Variants of a minibinder against DarP

The target was DarP, the dual-action ribosomal maturation protein of Gammaproteobacteria. The site was a largely helical surface that mixes hydrophobic side chains with polar and charged ones.

Target sequence: MPQSANDIDESSEEMEEELKSKSEVKREMHQLQDFAQSLIEMSKHQRSRLPLSEDIKDAMILADKISNKHEALRRHIRHTARILLETDLEPIHRAIEVMANKHQQETAKFVRLEAIRDELIDQGNDAVEALITEFPQIERQKIKQLIRHAAKEKKAEKLGKHYKNLFTYLKANA

Starting binder, 74 residues in three helices: NPEADRIAKKTKELRELIKVDVDAGGREFIRLLVELNAAFERAFSNGEDLMDFYVVIIALRGAFEQFSNAFDAQ

Backbone model:
């Protein structure tokens, strides 16, 4: 009994470990399939900025060709995930993180420029002087003209071309 | 990861918002980016698997490209 009970315990532990290993592999493959799909959904331009191996690049090209063939694409995603399983993903992850950081900077600039546009319209000359102090390349006469036209549109509650032109000028010169 | 899943769902909603209100879309994009960065930092600090977050970063990039194109066109 003690010997038999110990043998049963060891056999049970082996089966439990095998089941955990199979469950972990299934979870990893599902995550890799999601990641493969996300790479396929990136624009070609953004994918070209990632350090993709030739196998993955070829997989992206094929995915683009069969994008409207649902069953073929699903099988291809699973195939791509198996390639990713054998790939060192860290360089790709690092490039994605750099991309996200650049995104944050670009978006913060957009939001800041929108706030500056609205402040220029609301505060006038004080905001203009602060802007030129930060960005000396901005021409005082030009920016004041753009502000007057945009302010007229805002006062009429008919924001249009001049409101957009002020932002476009800021984006180009700030 | 439930935080990553929630942000991914909100990113899909953001894409629809951009179609009807580009300025509101820009503000929501910033809110989601802040939320994503906070969730990523928590997962990193806890030693959690980050794969789901890389998927969400890619999705949010697509939403930003949509926003930028819509903004330039209005």
């Amino acid at each position: 009994m003690p010997q038999s009970a110990n043998d049963i315990d060891e056999s049970s532990e082996e089966m439990e470990e095998e089941l955990k290993s199979k469950s972990e592999v299934k979870r990893e493959m599902h995550q890799l399939q999601d990641f493969a799909q996300s790479l396929i959904e990136m624009s070609k331009h953004q994918r070209s900025r990632l350090p993709l191996s030739e196998d993955i690049k070829d997989a992206m090209i094929l995915a683009d060709k069969i994008s409207n063939k649902h069953e073929a694409l699903r099988r291809h995603i699973r195939h791509t995930a198996r390639i990713l399983l054998e790939t060192d993903l860290e360089p790709i992850h690092r490039a994605i993180e750099v991309m996200a950081n650049k995104h944050q900077q670009e978006t913060a600039k957009f939001v800041r420029l929108e706030a500056i546009r609205d402040e220029l319209i609301d505060q006038g000359n004080d905001a203009v002087e602060a802007l030129i102090t930060e960005f000396p390349q901005i021409e005082r006469q030009k920016i004041k003209q753009l502000i007057r036209h945009a302010a007229k549109e805002k006062k009429a509650e008919k924001l249009g071309k001049h409101y957009k032109n002020l932002f476009t000028y800021l984006k180009a010169n700030a | 990861n439930p935080e990553a899943d929630r942000i991914a769902k909100k990113t899909k909603e953001l894409r629809e918002l951009i179609k009807v209100d580009v300025d509101a879309g820009g503000r929501e994009f910033i809110r989601l980016l802040v939320e994503l960065n906070a969730a990523f930092e928590r997962a990193f600090s806890n030693g959690e698997d980050l794969m789901d977050f890389y998927v969400v970063i890619i999705a949010l990039r697509g939403a930003f490209e949509q926003f930028s194109n819509a903004f330039d066109a209005q």

All structures, and whether each change strengthened or weakened binding, were computed and never checked by experiment. Each design was made from the template, meaning the best sequence up to that point, and compared with it.

The first design was L33->P/Q74->M. In the starting binder, L33 on helix 2 lay against target Q104, and the terminal Q74 made a backbone hydrogen bond to target K164. Predicted affinity was lower, and the binder could not be placed on the target with confidence. Proline lacks the backbone NH that a helix needs, which makes it the likelier cause, though the two mutations were not separated.

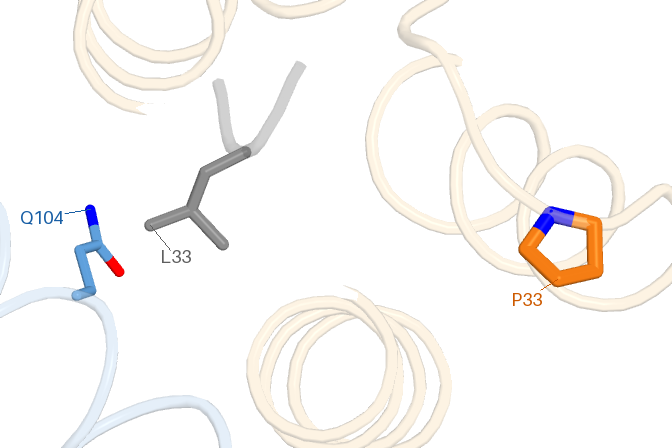
L33->P overlaid on the template's pose beside target Q104, with the old side chain gray, the new one orange and target residues blue. Each close-up shows one of several predicted models, with close polar atoms joined by dashes; the description keeps to bonds found in a majority of the models.

F64->I changed a helix 3 residue whose ring rested on target H103 and T107. The design came out behind in the prediction and gave no reliable binding geometry. Isoleucine is smaller and branches close to the backbone, so it probably could not cover the surface that the flat ring had.

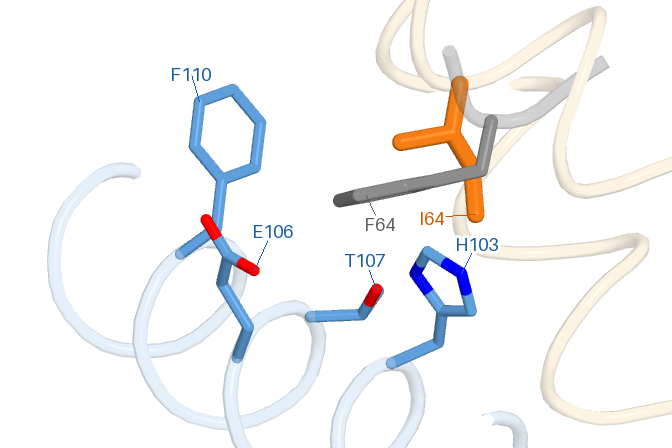
F64->I with target H103, E106, T107 and F110.

V55->S replaced a helix 3 valine that sat against target D34 and F35. This mutation was expected to hurt. The binder's placement became uncertain, plausibly because a small polar serine makes a poor partner for the target's phenylalanine ring.

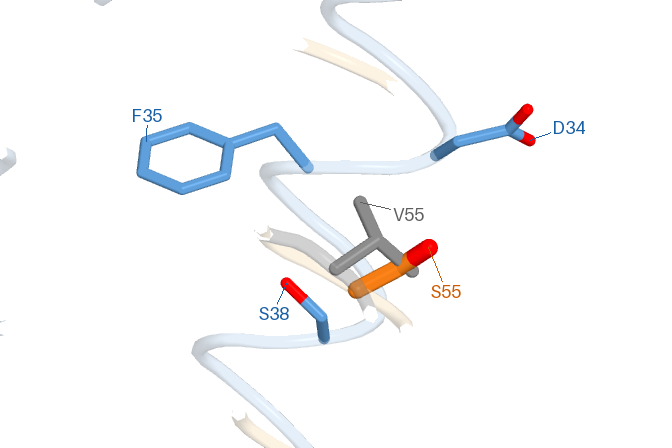
V55->S overlaid on the template's pose, with target D34, F35 and S38.

D49->L altered the loop before helix 3, where the aspartate hydrogen-bonded to target Q31. It was inferior by the computed score, with no dependable model of the complex. A leucine side chain cannot form that bond, which may have helped hold this end of the binder in place.

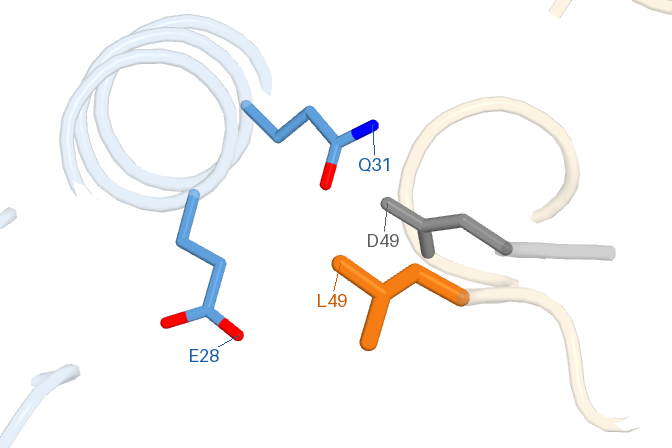
D49->L with target E28 and Q31.

F40->R/M51->F combined a helix 2 position that only grazed target E97 with a helix 3 position in contact with target Q31 and F35. Predicted affinity was about the same, and the template was kept. R40 formed a salt bridge with target E97, and F51 additionally reached target L89 and H93. However, the hydrogen bonds from binder Y54 to target R94 and from binder R61 to target Q46 disappeared, as did the salt bridge from binder D72 to target K171. The gains and losses may have cancelled.

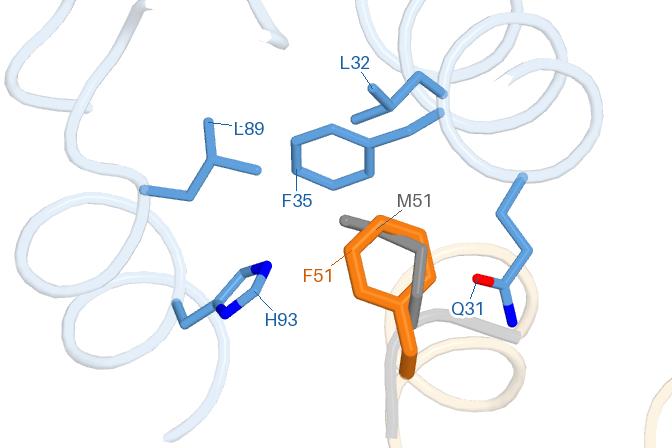
M51->F with target Q31, L32, F35, L89 and H93.

N37->A/D49->T exchanged two hydrogen-bonding residues: N37 on helix 2 was paired with target Q104, and D49 with target Q31. The pair came out behind in the prediction, and no trustworthy pose emerged. Alanine has no polar group, and threonine has less reach than aspartate and no charge. The result fitted a preference for aspartate at position 49, but the loss of N37 could also have been responsible.

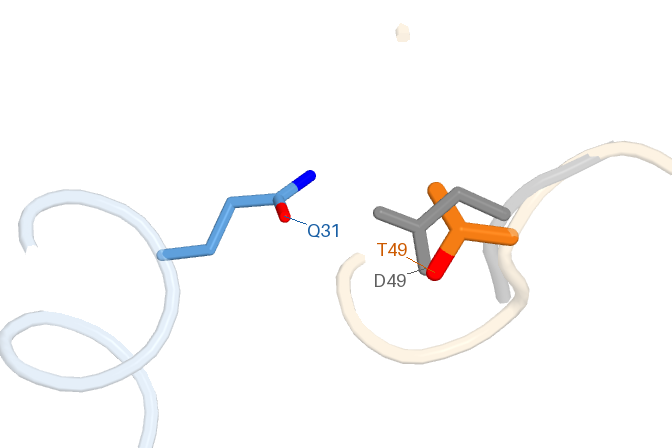
D49->T overlaid on the template's pose, next to target Q31.

E65->G removed a helix 3 side chain that made only light contact with target S43 and Q46. Predicted affinity fell, and the arrangement of the complex was left in doubt. Such slight contacts hardly explained this. Glycine makes helices more flexible, so it may have loosened the one carrying most of the interface.

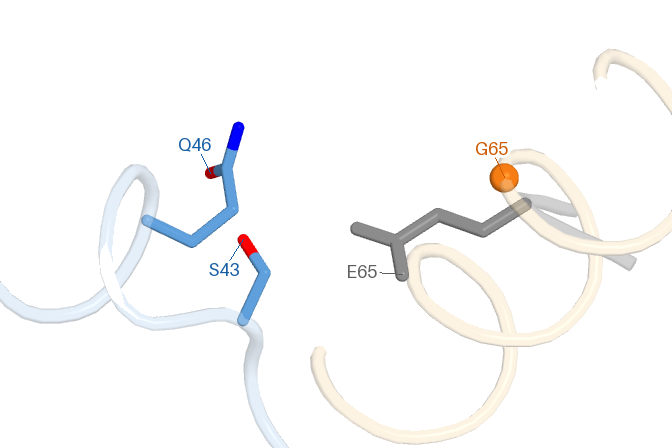
E65->G with target S43 and Q46.

L33->F/Q74->L returned to the leucine lying on target Q104 and the terminal residue bonded to target K164. This design came out ahead in the prediction and became the template. F33 covered target A100 as well as Q104, while L74 kept the backbone bond. Binder F29 gained contact with target H103 and Q104, although binder I30 left target V111. Binder R61 reached target M42 but lost its hydrogen bonds to target Q46 and H103. Broader packing along helix 2 was a plausible reason for the gain, but neither mutation was tested alone.

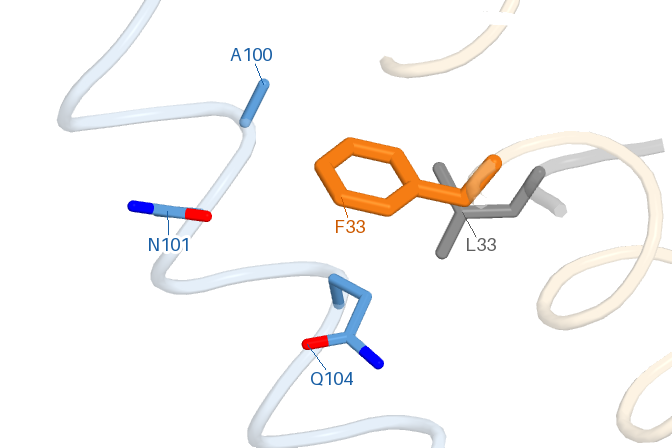
L33->F with target A100, N101 and Q104.

F71->V changed a residue near the end of helix 3 that, in the new template, touched target E114 and F167. Predicted affinity was higher, and the mutation was carried forward. V71 sat against target F110 and K171, and binder L74 now met target F167. The smaller side chain probably let the binder's tail settle more comfortably on these two aromatic rings.

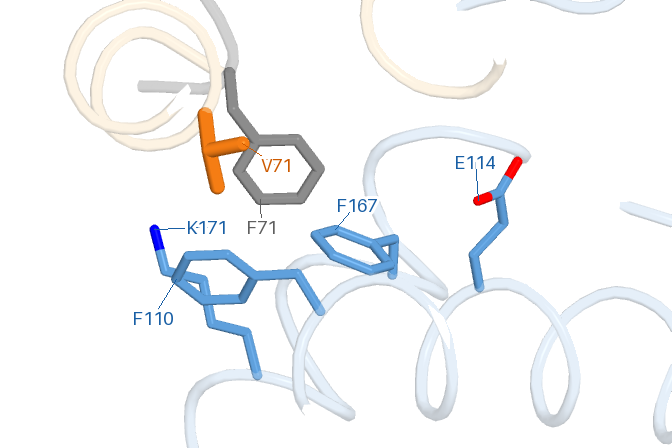
F71->V with target F110, E114, F167 and K171.

E65->K reversed the charge of a glutamate that by now both leaned on target Q46 and hydrogen-bonded to it. The mutation was expected to hurt a great deal. Lysine lost the bond and scarcely reached the glutamine. Together with the glycine result, this suggested that the position needs a hydrogen-bond acceptor, since lysine suits a helix well enough.

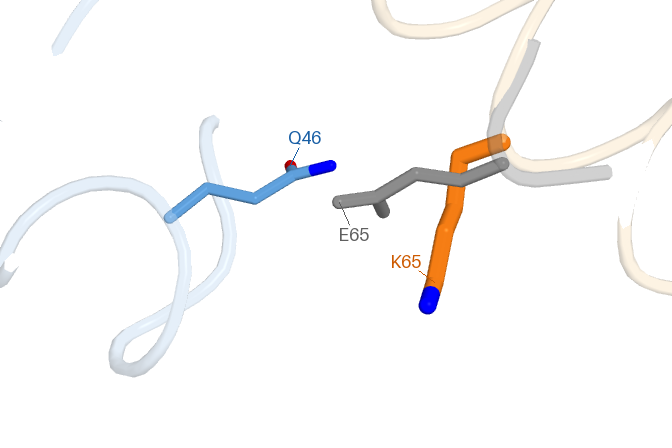
E65->K with target Q46.

R61->N replaced an arginine in the middle of helix 3 that stretched across target M42, Q46, M99 and H103 and, in this template, hydrogen-bonded to Q46. Predicted affinity was far higher, and the design became the template. N61 made hydrogen bonds to the target backbone at I96 and A100 and to target H103, plus a backbone hydrogen bond with target Q46. It also nestled against target M99, A100 and H103. A compact, neutral residue apparently fitted close to the target helix better than a long, charged one.

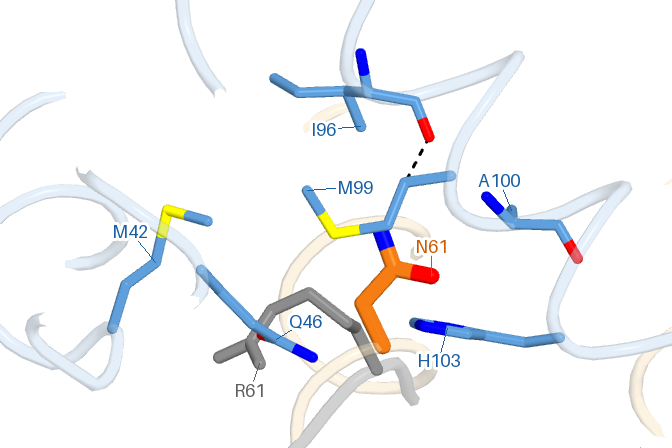
R61->N with target M42, Q46, I96, M99, A100 and H103.

I57->V/N61->D shortened a helix 3 isoleucine resting on target I96 and put a charge on the residue bonded to target Q46, I96, A100 and H103. The design was inferior by the computed score. V57 still touched target I96. D61 bonded to target Q46 and H103 and touched M99, but no longer bonded to the target backbone. Aspartate cannot donate hydrogen bonds as asparagine does, and its charge is costly to bury. That may account for the drop, although the smaller valine could have contributed.

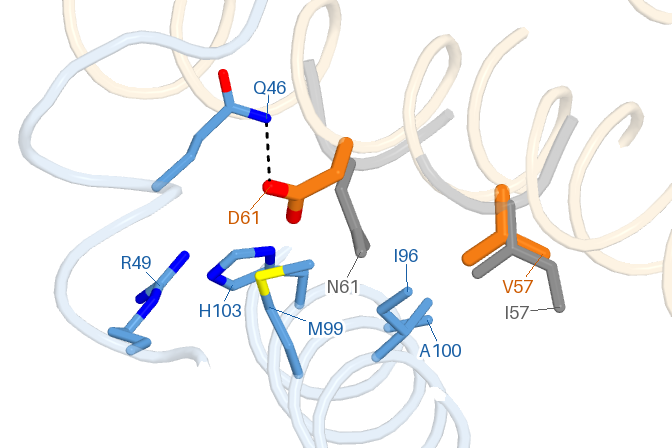
I57->V/N61->D with target Q46, R49, I96, M99, A100 and H103.

K12->E/F64->Y paired a helix 1 lysine that had no consistent target contact with the phenylalanine now lying on target H103 and E106. The prediction was essentially unchanged, so the template stayed. E12 remained out of steady contact, and Y64 kept both partners. Unlike isoleucine, tyrosine preserved the aromatic ring, which seemed to be what mattered here.

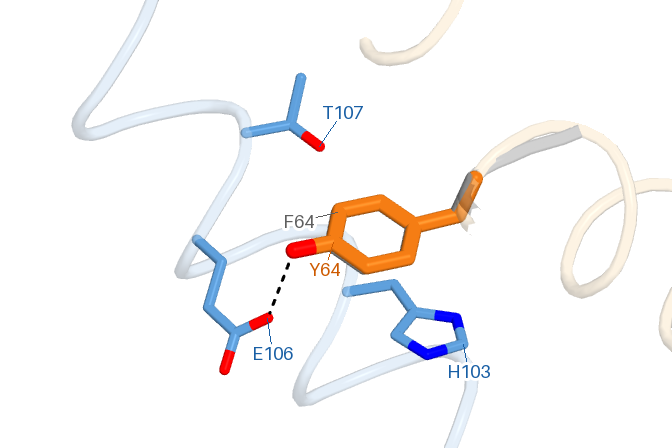
F64->Y with target H103, E106 and T107.

N61->I/V71->I replaced the asparagine bonded to target Q46, I96, A100 and H103, and the valine touching target F110 and K171. It came out about level in the prediction and was not adopted. I61 made no hydrogen bonds but fitted against target Q46, M99, A100 and H103, while I71 touched target F110 and F167. Binder F29 gained contact with target Q104, and binder R27 lost its salt bridge to target E114. Modest size and lack of charge may therefore matter more at position 61 than hydrogen bonding, unless I71 masked a loss.

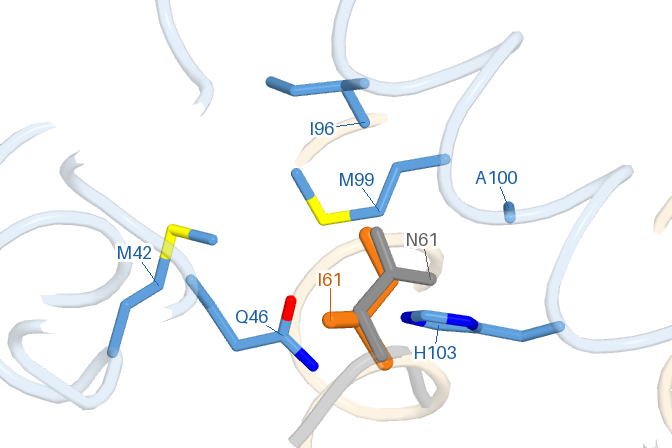
N61->I with target M42, Q46, I96, M99, A100 and H103.

F29->L/Y54->A changed two aromatic residues. F29 on helix 2 lay on target H103 and T107. Y54 on helix 3 contacted target F35, H93 and E97 and hydrogen-bonded to target R94 and E97. Predicted affinity was far lower. The binder took up a different pose, with L29 against target F110 and A54 only brushing target I96 and A100. The two rings had probably helped set the binder's position, though their separate shares were unknown.

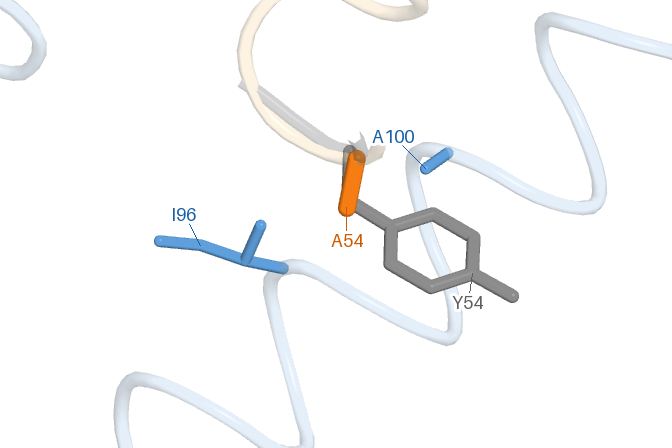
Y54->A with target I96 and A100, the template overlaid on the variant's pose.

The best design overall was L33->F/R61->N/F71->V/Q74->L. It came out far ahead of the starting binder in the prediction, and its interface was modelled with confidence.

Its sequence: NPEADRIAKKTKELRELIKVDVDAGGREFIRLFVELNAAFERAFSNGEDLMDFYVVIIALNGAFEQFSNAVDAL

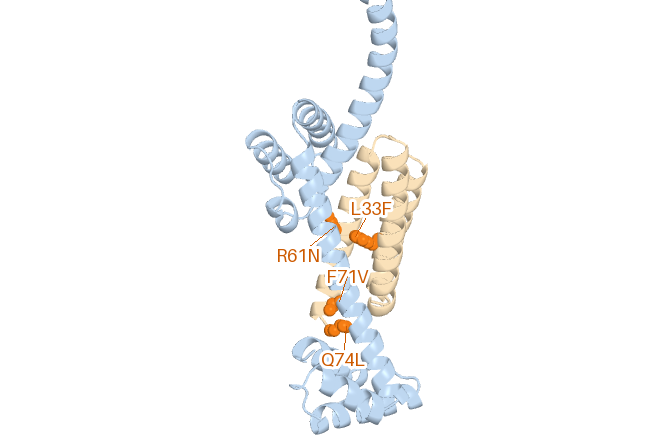
The whole final complex, with the target pale blue, the binder pale orange and the side chains that differ from the start as orange spheres.

The predictions favored a binder that laid hydrophobic faces of helices 2 and 3 along DarP. Binder M51, Y54, V55, I57 and I58 covered the patch around target F35 and I96. Aromatic residues at binder positions 29, 33 and 64 lined the target helix from A100 to T107, with phenylalanine or tyrosine accepted at 64. Position 61 did best with a compact, neutral side chain such as asparagine, and position 71 with a small aliphatic one such as valine beside target F110. Hydrogen-bond acceptors were preferred at binder D49 and E65, facing target Q31 and the target S43 and Q46 pair respectively.

The predictions argued against arginine at binder position 61, phenylalanine at 71, lysine or glycine at 65, isoleucine at 64, serine at 55 and leucine at 49. On the less certain evidence of paired mutations, they also disfavored proline within helix 2, aspartate at 61, and removing the rings at 29 and 54.